Biochemist: How does the starting minibinder sit on its target, a phosphoesterase from Planococcaceae?

The target sequence is: MKIVVLSDTHGDANLIEQVYEQEQDADAFFHCGDSELAYDDAHFHNMYRVKGNCDFDRNFVDDLLIPIGERSIFMTHGHLYNIKMTLTPLDYKAQETGADIVLFGHSHLLGAEQIGDTLFLNPGSLLLPRGGNPKSYATIEWQANTDEIKVSFLSPTKEKISEHYFSILKK

The starting design is: MKIKVAPNFKKFWERIKKSMPEESLRKLEEAIKKGESPVKLKDKDGQEYLFEIFNGEIYPQMIIR

Predicted complex (target, then binder):
């Protein structure tokens, strides 16, 4: 299983298309919000997508749970969960949904961390990174019937920034 | 009509299909034929789902509140 995660593209639909085109071996694509595009913009293709604080199209929903293969993914933008201060509210929500993986954005800060048996991932921003971070998106890869998850952060041109491994039990 | 689900969502779709009212399944079938997307539906317990339709396949997603 390979999923691609991007966020906070702030009106640059071409960056979304570029990631889509270069990651065609992925099983799914996730956009964590603040696209500033219409919900039905063709550059999304079949990407899962949520409403960020800069999105105004009413067809975006705030929070999604997406069971895929043997894992469950909770996706939100993060602006409703105080993620710039603490992951605690978001972790409570993840526990309620039973998600293995939590995808969010909003801060424009790339990062991956494990809390208990849950992986939290922010892909950063493809356009407007903060905190000295490079422009980035992420991939998450795992094999069926294994607990290991590989996270890679990548530049807009698919150059590897970093690589991280986690052991996350299926729920 | 047989509803096609994206390959990685077969188990999820089989689970939620069991809890879907027949009327909701008919609405989904009509949306697939008309190319109308997204479609929001409730199951018998009131849980909301969002269905994207892409290349004749459904992509089911659970709306969390």
């Amino acid at each position: 299983m390979k999923i691609v995660v991007l966020s906070d593209t702030h009106g640059d639909a071409n960056l979304i298309e570029q990631v889509y085109e270069q990651e065609q071996d992925a099983d799914a694509f996730f956009h964590c919000g603040d696209s500033e595009l219409a919900y039905d913009d063709a550059h999304f293709h079949n990407m899962y997508r949520v409403k960020g604080n800069c999105d105004f199209d009413r067809n975006f929903v705030d929070d999604l749970l997406i069971p895929i293969g043997e894992r469950s993914i909770f996706m939100t933008h993060g602006h409703l969960y105080n993620i710039k201060m603490t992951l605690t509210p978001l972790d409570y929500k993840a526990q309620e949904t039973g998600a293995d993986i939590v995808l969010f954005g909003h801060s424009h800060l790339l990062g991956a961390e494990q809390i208990g048996d849950t992986l939290f991932l922010n892909p950063g921003s493809l356009l407007l990174p903060r905190g000295g971070n490079p422009k980035s998106y992420a991939t998450i890869e795992w094999q069926a019937n294994t607990d290991e998850i590989k996270v890679s952060f990548l530049s807009p041109t698919k150059e590897k920034i970093s690589e991280h491994y986690f052991s996350i039990l299926k729920k | 009509m047989k509803i096609k689900v994206a390959p990685n969502f077969k188990k999820f779709w089989e689970r939620i299909k069991k809890s879907m009212p027949e009327e909701s399944l008919r609405k989904l079938e009509e949306a697939i034929k008309k190319g109308e997307s997204p479609v929001k539906l409730k199951d018998k317990d009131g849980q909301e789902y969002l269905f994207e339709i892409f290349n004749g396949e459904i992509y089911p997603q659970m709306i969390i509140r």

Structural biologist: The structures and binding effects are all model predictions, so experiments might show otherwise. Binder Met62 and Ile64 form backbone hydrogen bonds with target Leu65 and Asp63, laying the binder's third strand and tail along a target strand. Binder Phe9 and Gln61 lie against target Tyr48 and Ile66, while binder Glu52 forms a salt bridge with target Arg49.

Biochemist: What happens with binder Phe54 to Lys and Ile64 to Pro?

Structural biologist: Phe54, on the second strand, rests against target His45 and Asn46, and Ile64 against target Asp63, Leu65, Phe74 and Thr97. Predicted binding is weaker. Lysine keeps only Asn46, and proline, lacking an amide hydrogen, loses the backbone bond to Asp63. Either could contribute, and the starting design remains the current lead.

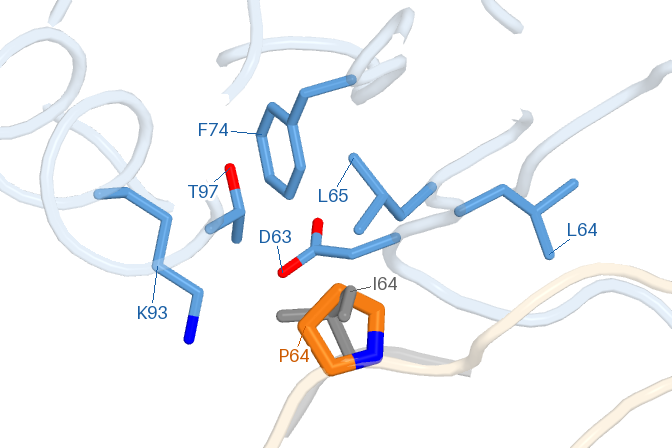
Binder Ile64 to Pro, with the old side chain in gray, the new in orange, and target residues including Asp63, Phe74 and Thr97 in blue. Dashes in these pictures mark polar contacts in a single prediction; the text follows the consensus of the predictions, so the two can differ.

Biochemist: And Phe9 to Leu with Ile64 to Lys?

Structural biologist: Phe9, in a loop, touches target Tyr48, Ile66, Pro67 and Ile68, while Ile64 lies by target Phe74. This variant is a better predicted binder and becomes the current lead. Leu9 touches only Pro67, Lys64 keeps the backbone bond and most of isoleucine's contacts, and binder Leu50 gains target Val61. These contacts don't readily explain the improvement.

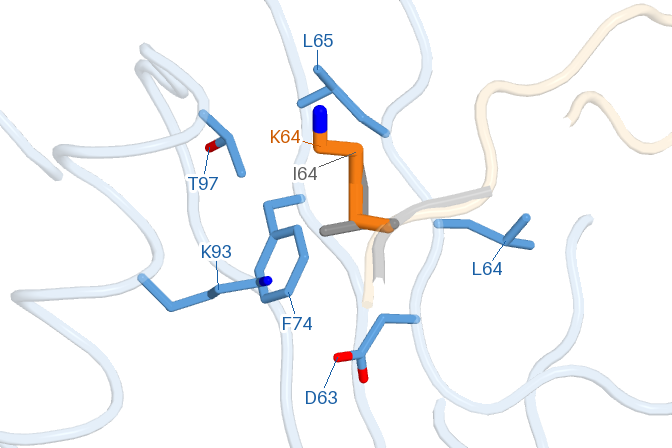
Binder Ile64 to Lys near target Asp63, Leu65, Phe74 and Thr97.

Biochemist: What does Phe54 to Lys do alone?

Structural biologist: It replaces the ring lying against target His45 and Asn46, and predicted binding is much weaker. Lysine only grazes those residues, and binder Leu50 loses target Val61. A flexible, positively charged side chain may suit this spot poorly.

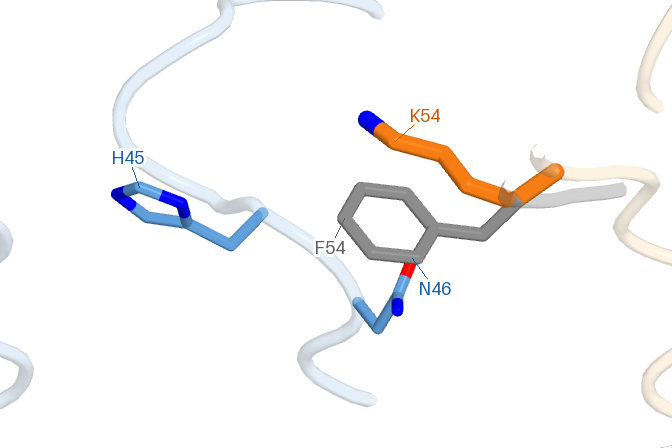
Binder Phe54 to Lys beside target His45 and Asn46.

Biochemist: How about Leu9 to Trp with Lys64 to Ser?

Structural biologist: Leu9 touches target Pro67, and Lys64 lies along target Leu65, Phe74 and Thr97. The pair is expected to reduce affinity sharply. No reliable binding arrangement emerges, so crowding by tryptophan and lost packing from serine are only guesses.

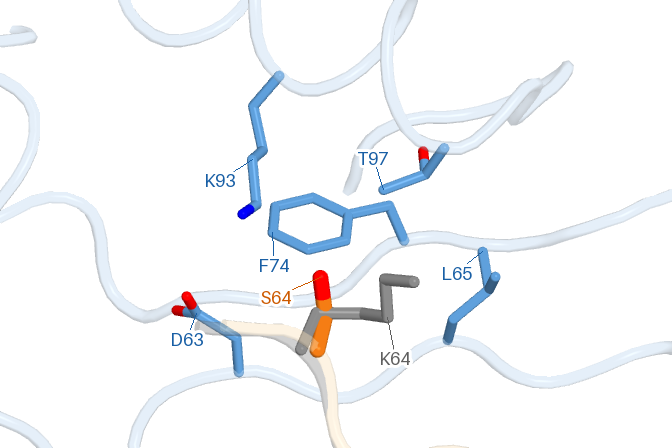
Binder Lys64 to Ser with target Leu65, Phe74 and Thr97.

Biochemist: What about Gln61 to Trp and Met62 to Trp?

Structural biologist: Both are on the third strand, where Gln61 meets target Tyr48, Leu64 and Ile66, and Met62 meets target Leu65. The variant is a far poorer predicted binder. Its placement on the target is uncertain, but such bulky rings may obstruct the strand pairing.

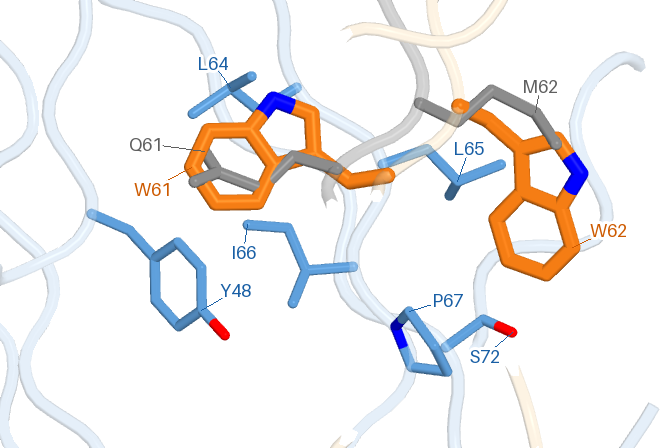
Binder Gln61 to Trp and Met62 to Trp with target Tyr48, Leu64, Leu65 and Ile66.

Biochemist: And Glu52 to Trp?

Structural biologist: From the second strand, Glu52 hydrogen-bonds to target Tyr39 and pairs with target Arg49. The mutation is predicted to destabilize the complex greatly. The new contacts can't be assigned with confidence, though losing the charge partner for arginine is a plausible cause.

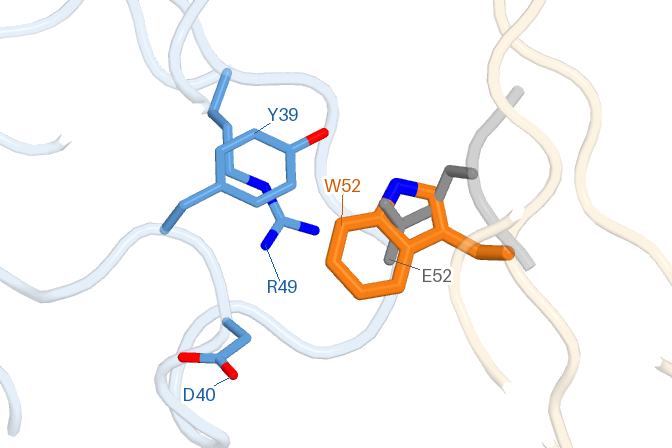
Binder Glu52 to Trp with target Tyr39, Asp40 and Arg49.

Biochemist: What comes of Lys64 to Ile?

Structural biologist: Lys64 bonds to the backbone of target Asp63 and touches target Leu65, Phe74 and Thr97. With isoleucine restored, predicted binding is stronger, making this the current lead. Ile64 keeps those interactions and also packs against Asp63; a branched hydrocarbon probably suits this largely nonpolar patch better. Only Phe9 to Leu now differs from the start, so it appears responsible for the earlier gain.

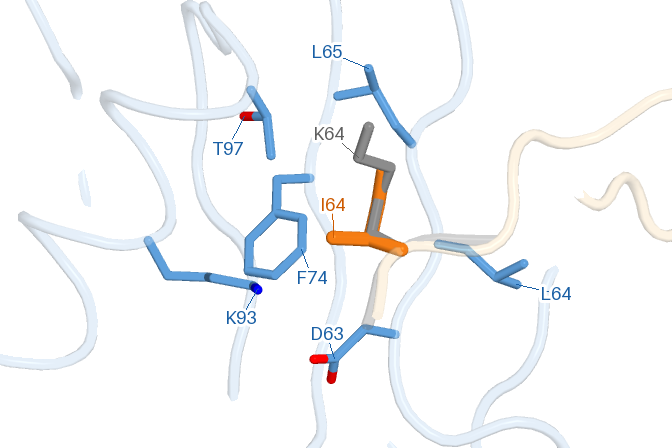
Binder Lys64 to Ile near target Asp63, Leu65, Phe74 and Thr97.

Biochemist: How do Asn8 to Leu and Leu9 to His fare?

Structural biologist: In this loop, Asn8 just brushes target Asp27, and Leu9 touches target Pro67. Together the mutations are expected to enhance affinity, and both enter the current lead. Leu8 settles against target Met1 and Ile68. His9 rests on target Tyr48 and hydrogen-bonds to it and to the backbone of Pro67. Both the nonpolar packing and the new bonds could help, but their effects aren't separated.

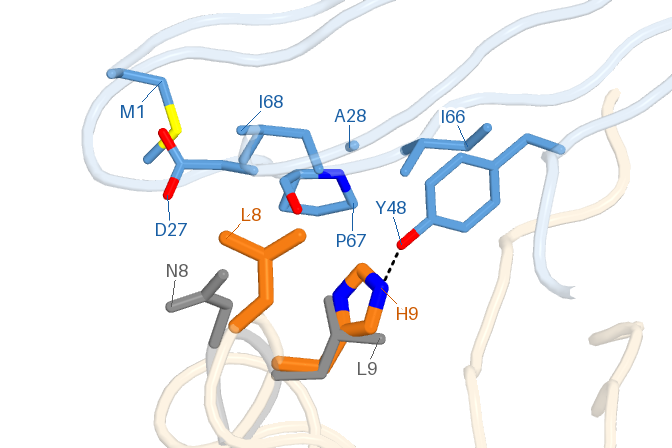
Binder Asn8 to Leu and Leu9 to His near target Met1, Tyr48, Pro67 and Ile68.

Biochemist: What about Glu52 to Trp with Ile63 to Met?

Structural biologist: Glu52 still engages target Tyr39 and Arg49, while Ile63, on the third strand, skims target Val61, Asp63 and Leu64. This is a poorer predicted binder. Met63 reaches Val61, and Trp52 lies against Tyr39 and Arg49 without the hydrogen bond or salt bridge. Packing seems an inadequate substitute for those polar interactions.

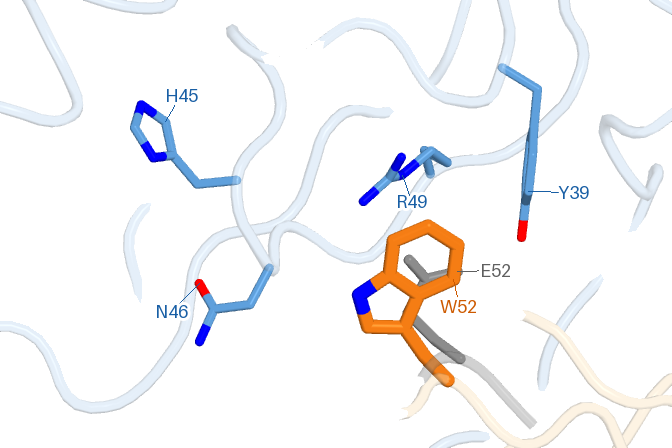
Binder Glu52 to Trp beside target Tyr39 and Arg49.

Biochemist: And Phe54 to Ser?

Structural biologist: That removes the ring against target His45 and Asn46. Predicted binding is about the same, so the current lead stays. Serine keeps Asn46, although binder Tyr59 loses its hold on that residue. Binder Ile63 gains target Val61, and binder Arg65 gains a backbone bond to target Asp62, which may compensate. The earlier lysine penalty therefore seems to involve more than losing the ring.

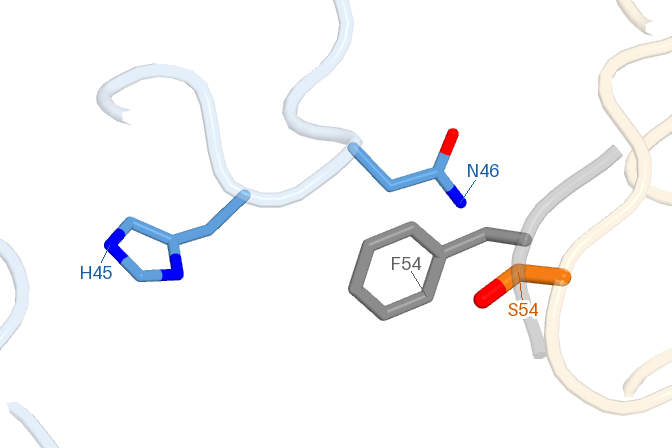
Binder Phe54 to Ser beside target His45 and Asn46.

Biochemist: What do Phe12 to His and Phe54 to Tyr do?

Structural biologist: Phe12, in the first helix, touches target Pro67, and Phe54 touches target His45 and Asn46. Expected affinity is essentially unchanged, and neither is kept. Both new rings preserve the packing, and tyrosine adds a hydrogen bond to His45, perhaps merely replacing bonds to water.

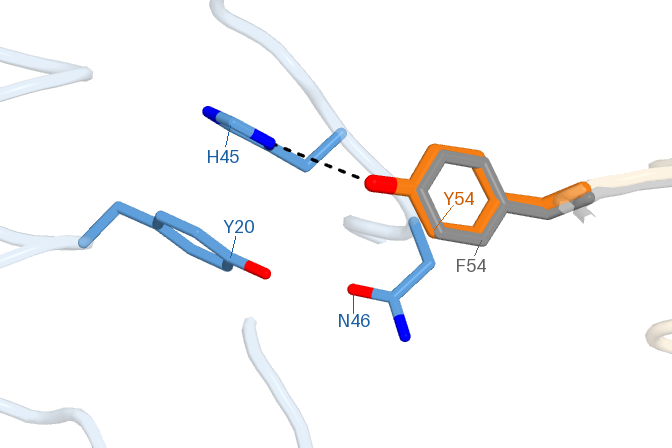
Binder Phe54 to Tyr with target Tyr20, His45 and Asn46.

Biochemist: How about Lys40 to Leu?

Structural biologist: Lys40, on the first strand, makes only glancing contact with target Arg58 and Val61. The variant is a comparable predicted binder and isn't carried forward. Leucine finds no lasting contact, suggesting that this position is peripheral.

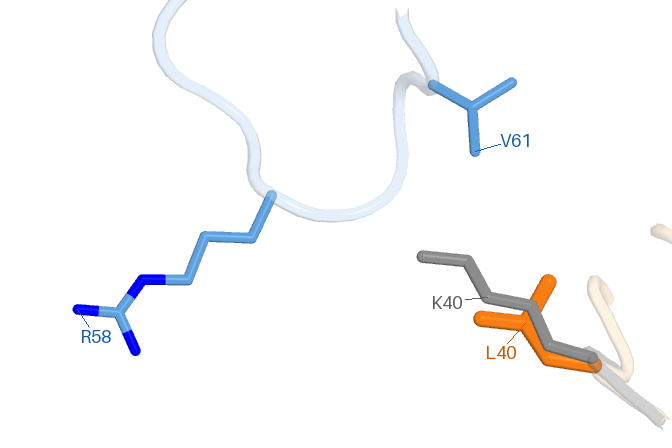
Binder Lys40 to Leu with target Arg58 and Val61.

Biochemist: And Gln61 to Ser with Ile63 to Lys?

Structural biologist: Gln61 spans target Tyr48, Leu64 and Ile66, while Ile63 sits loosely by target Val61. The pair is predicted to destabilize the complex. Ser61 reaches only Tyr48, Lys63 meets Val61, and binder Ile64 loses target Thr97, among other shifts. Serine may leave too much space unfilled, though lysine could share the blame.

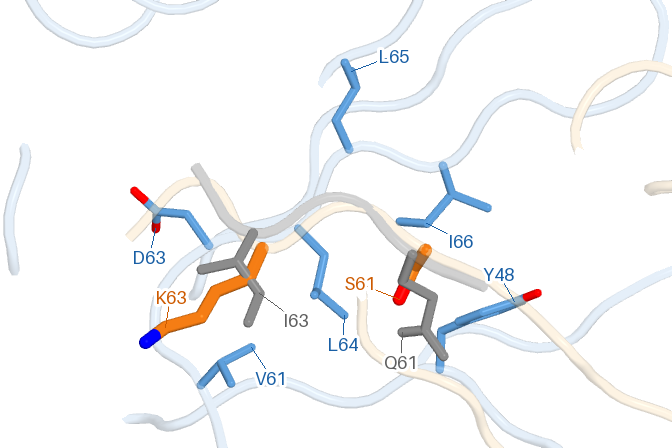
Binder Gln61 to Ser and Ile63 to Lys near target Tyr48, Val61, Leu64 and Ile66.

Biochemist: What happens with Met62 to Val and Ile64 to Pro?

Structural biologist: These residues make the backbone bonds to target Leu65 and Asp63, respectively. Predicted binding hardly changes, and the current lead stands. Valine keeps its bond and packing. Proline loses its bond but fits against target Asp63, Leu64, Phe74 and Thr97. In this combination, covering the patch may be enough.

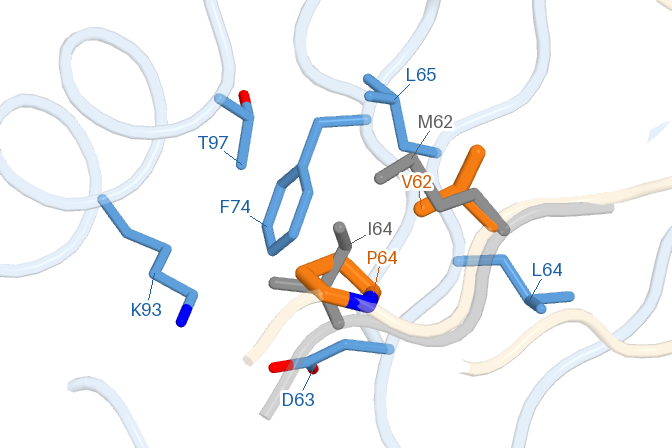
Binder Met62 to Val and Ile64 to Pro near target Asp63, Leu65, Phe74 and Thr97.

Biochemist: What does Ile63 to Met do by itself?

Structural biologist: Ile63 scarcely reaches target Val61, Asp63 and Leu64. Predicted stability of the complex is similar, so the mutation isn't kept. Methionine contacts Val61 more fully, to no evident benefit. That points to Glu52 to Trp as the liability when the two are combined.

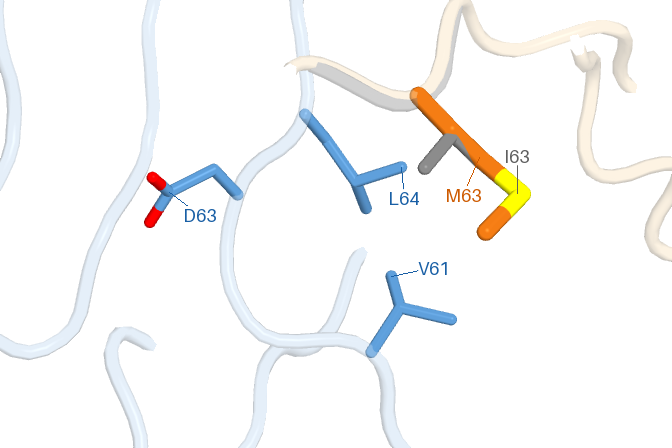
Binder Ile63 to Met beside target Val61, Asp63 and Leu64.

Biochemist: How about His9 to Ile with Ile64 to His?

Structural biologist: His9 hydrogen-bonds to target Tyr48 and Pro67, and Ile64 covers the patch around target Leu65 and Phe74. Predicted binding is far weaker. Ile9 loses those bonds and hardly meets either partner. His64 keeps the backbone bond and hydrogen-bonds to target Lys93, but leaves Leu65 and Phe74. Each site probably loses chemistry that suits it, although their shares are unknown.

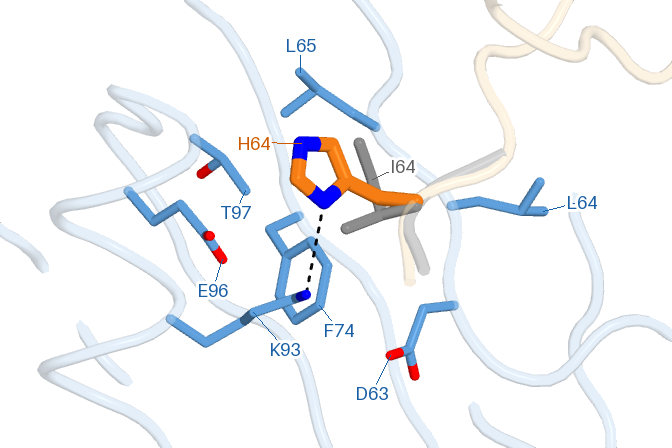
Binder Ile64 to His with target Leu65, Phe74, Lys93, Glu96 and Thr97.

Biochemist: And Phe12 to His with Arg65 to Asp?

Structural biologist: Phe12 rests on target Pro67, and the terminal Arg65 bonds through its backbone to target Lys93. Expected affinity stays about level, and neither is adopted. Both interactions persist. The charge reversal is probably tolerated because that bond doesn't use the binder's side chain.

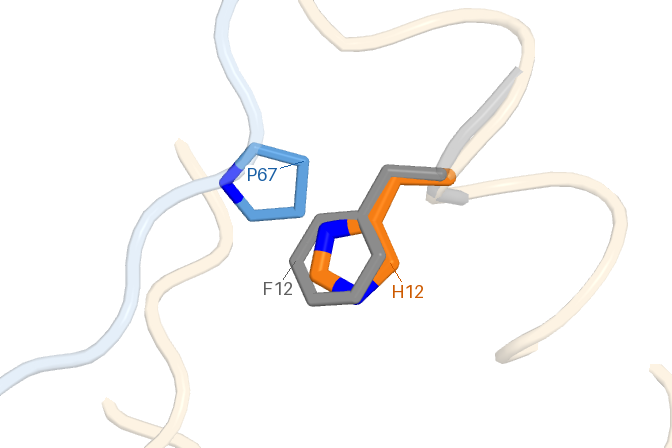
Binder Phe12 to His beside target Pro67.

Biochemist: What about Phe12 to Gln with Phe54 to Lys?

Structural biologist: Phe12 meets target Pro67, and Phe54 meets target His45 and Asn46. The variant is a poorer predicted binder. Glutamine retains Pro67, but lysine loses His45, and binder Tyr59 loses target Asn46 and Tyr48. Lysine is the likelier cause, given its effect alone, though glutamine may contribute.

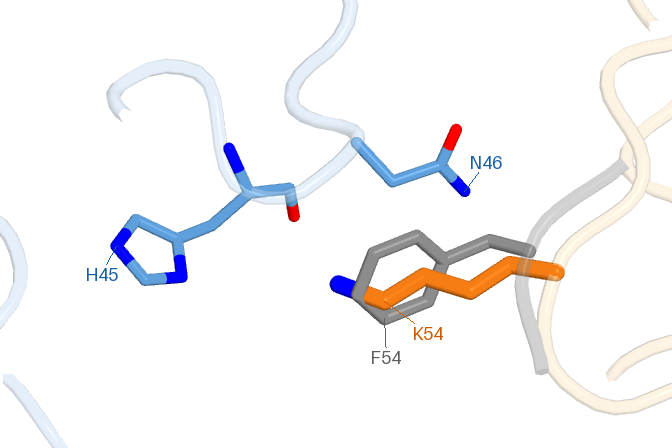
Binder Phe54 to Lys near target His45 and Asn46.

Biochemist: Which design comes out best overall?

Structural biologist: The one carrying Asn8 to Leu and Phe9 to His relative to the start. Its predicted binding is much stronger than the starting design's, and its interface is modelled with confidence.

Its sequence is: MKIKVAPLHKKFWERIKKSMPEESLRKLEEAIKKGESPVKLKDKDGQEYLFEIFNGEIYPQMIIR

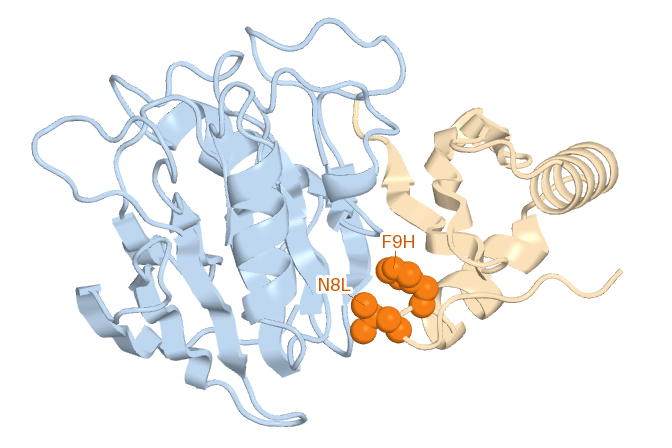
The whole final complex, with the target in pale blue, the binder in pale orange, and the changed binder side chains, Leu8 and His9, as orange spheres.

Biochemist: So what does this target want from a binder?

Structural biologist: The predictions favor a strand paired with the target's backbone at Leu65, with binder Gln61 reaching across target Tyr48, Leu64 and Ile66. At binder position 64, they favor a compact nonpolar residue such as isoleucine against target Leu65, Phe74 and Thr97. In the binder's loop, they favor Leu8 and His9 together, leucine against target Met1 and Ile68, and histidine hydrogen-bonding to target Tyr48 and Pro67. Binder Glu52 supplies the acidic partner for target Tyr39 and Arg49.

Binder positions 12, 40, 63 and 65 appear more tolerant, and position 54 accepts serine or tyrosine. The predictions disfavor lysine at 54 and tryptophan at 52. On the evidence of paired mutations only, they also argue against tryptophans at 61 and 62, Ser61 with Lys63, Trp9 with Ser64, and Ile9 with His64.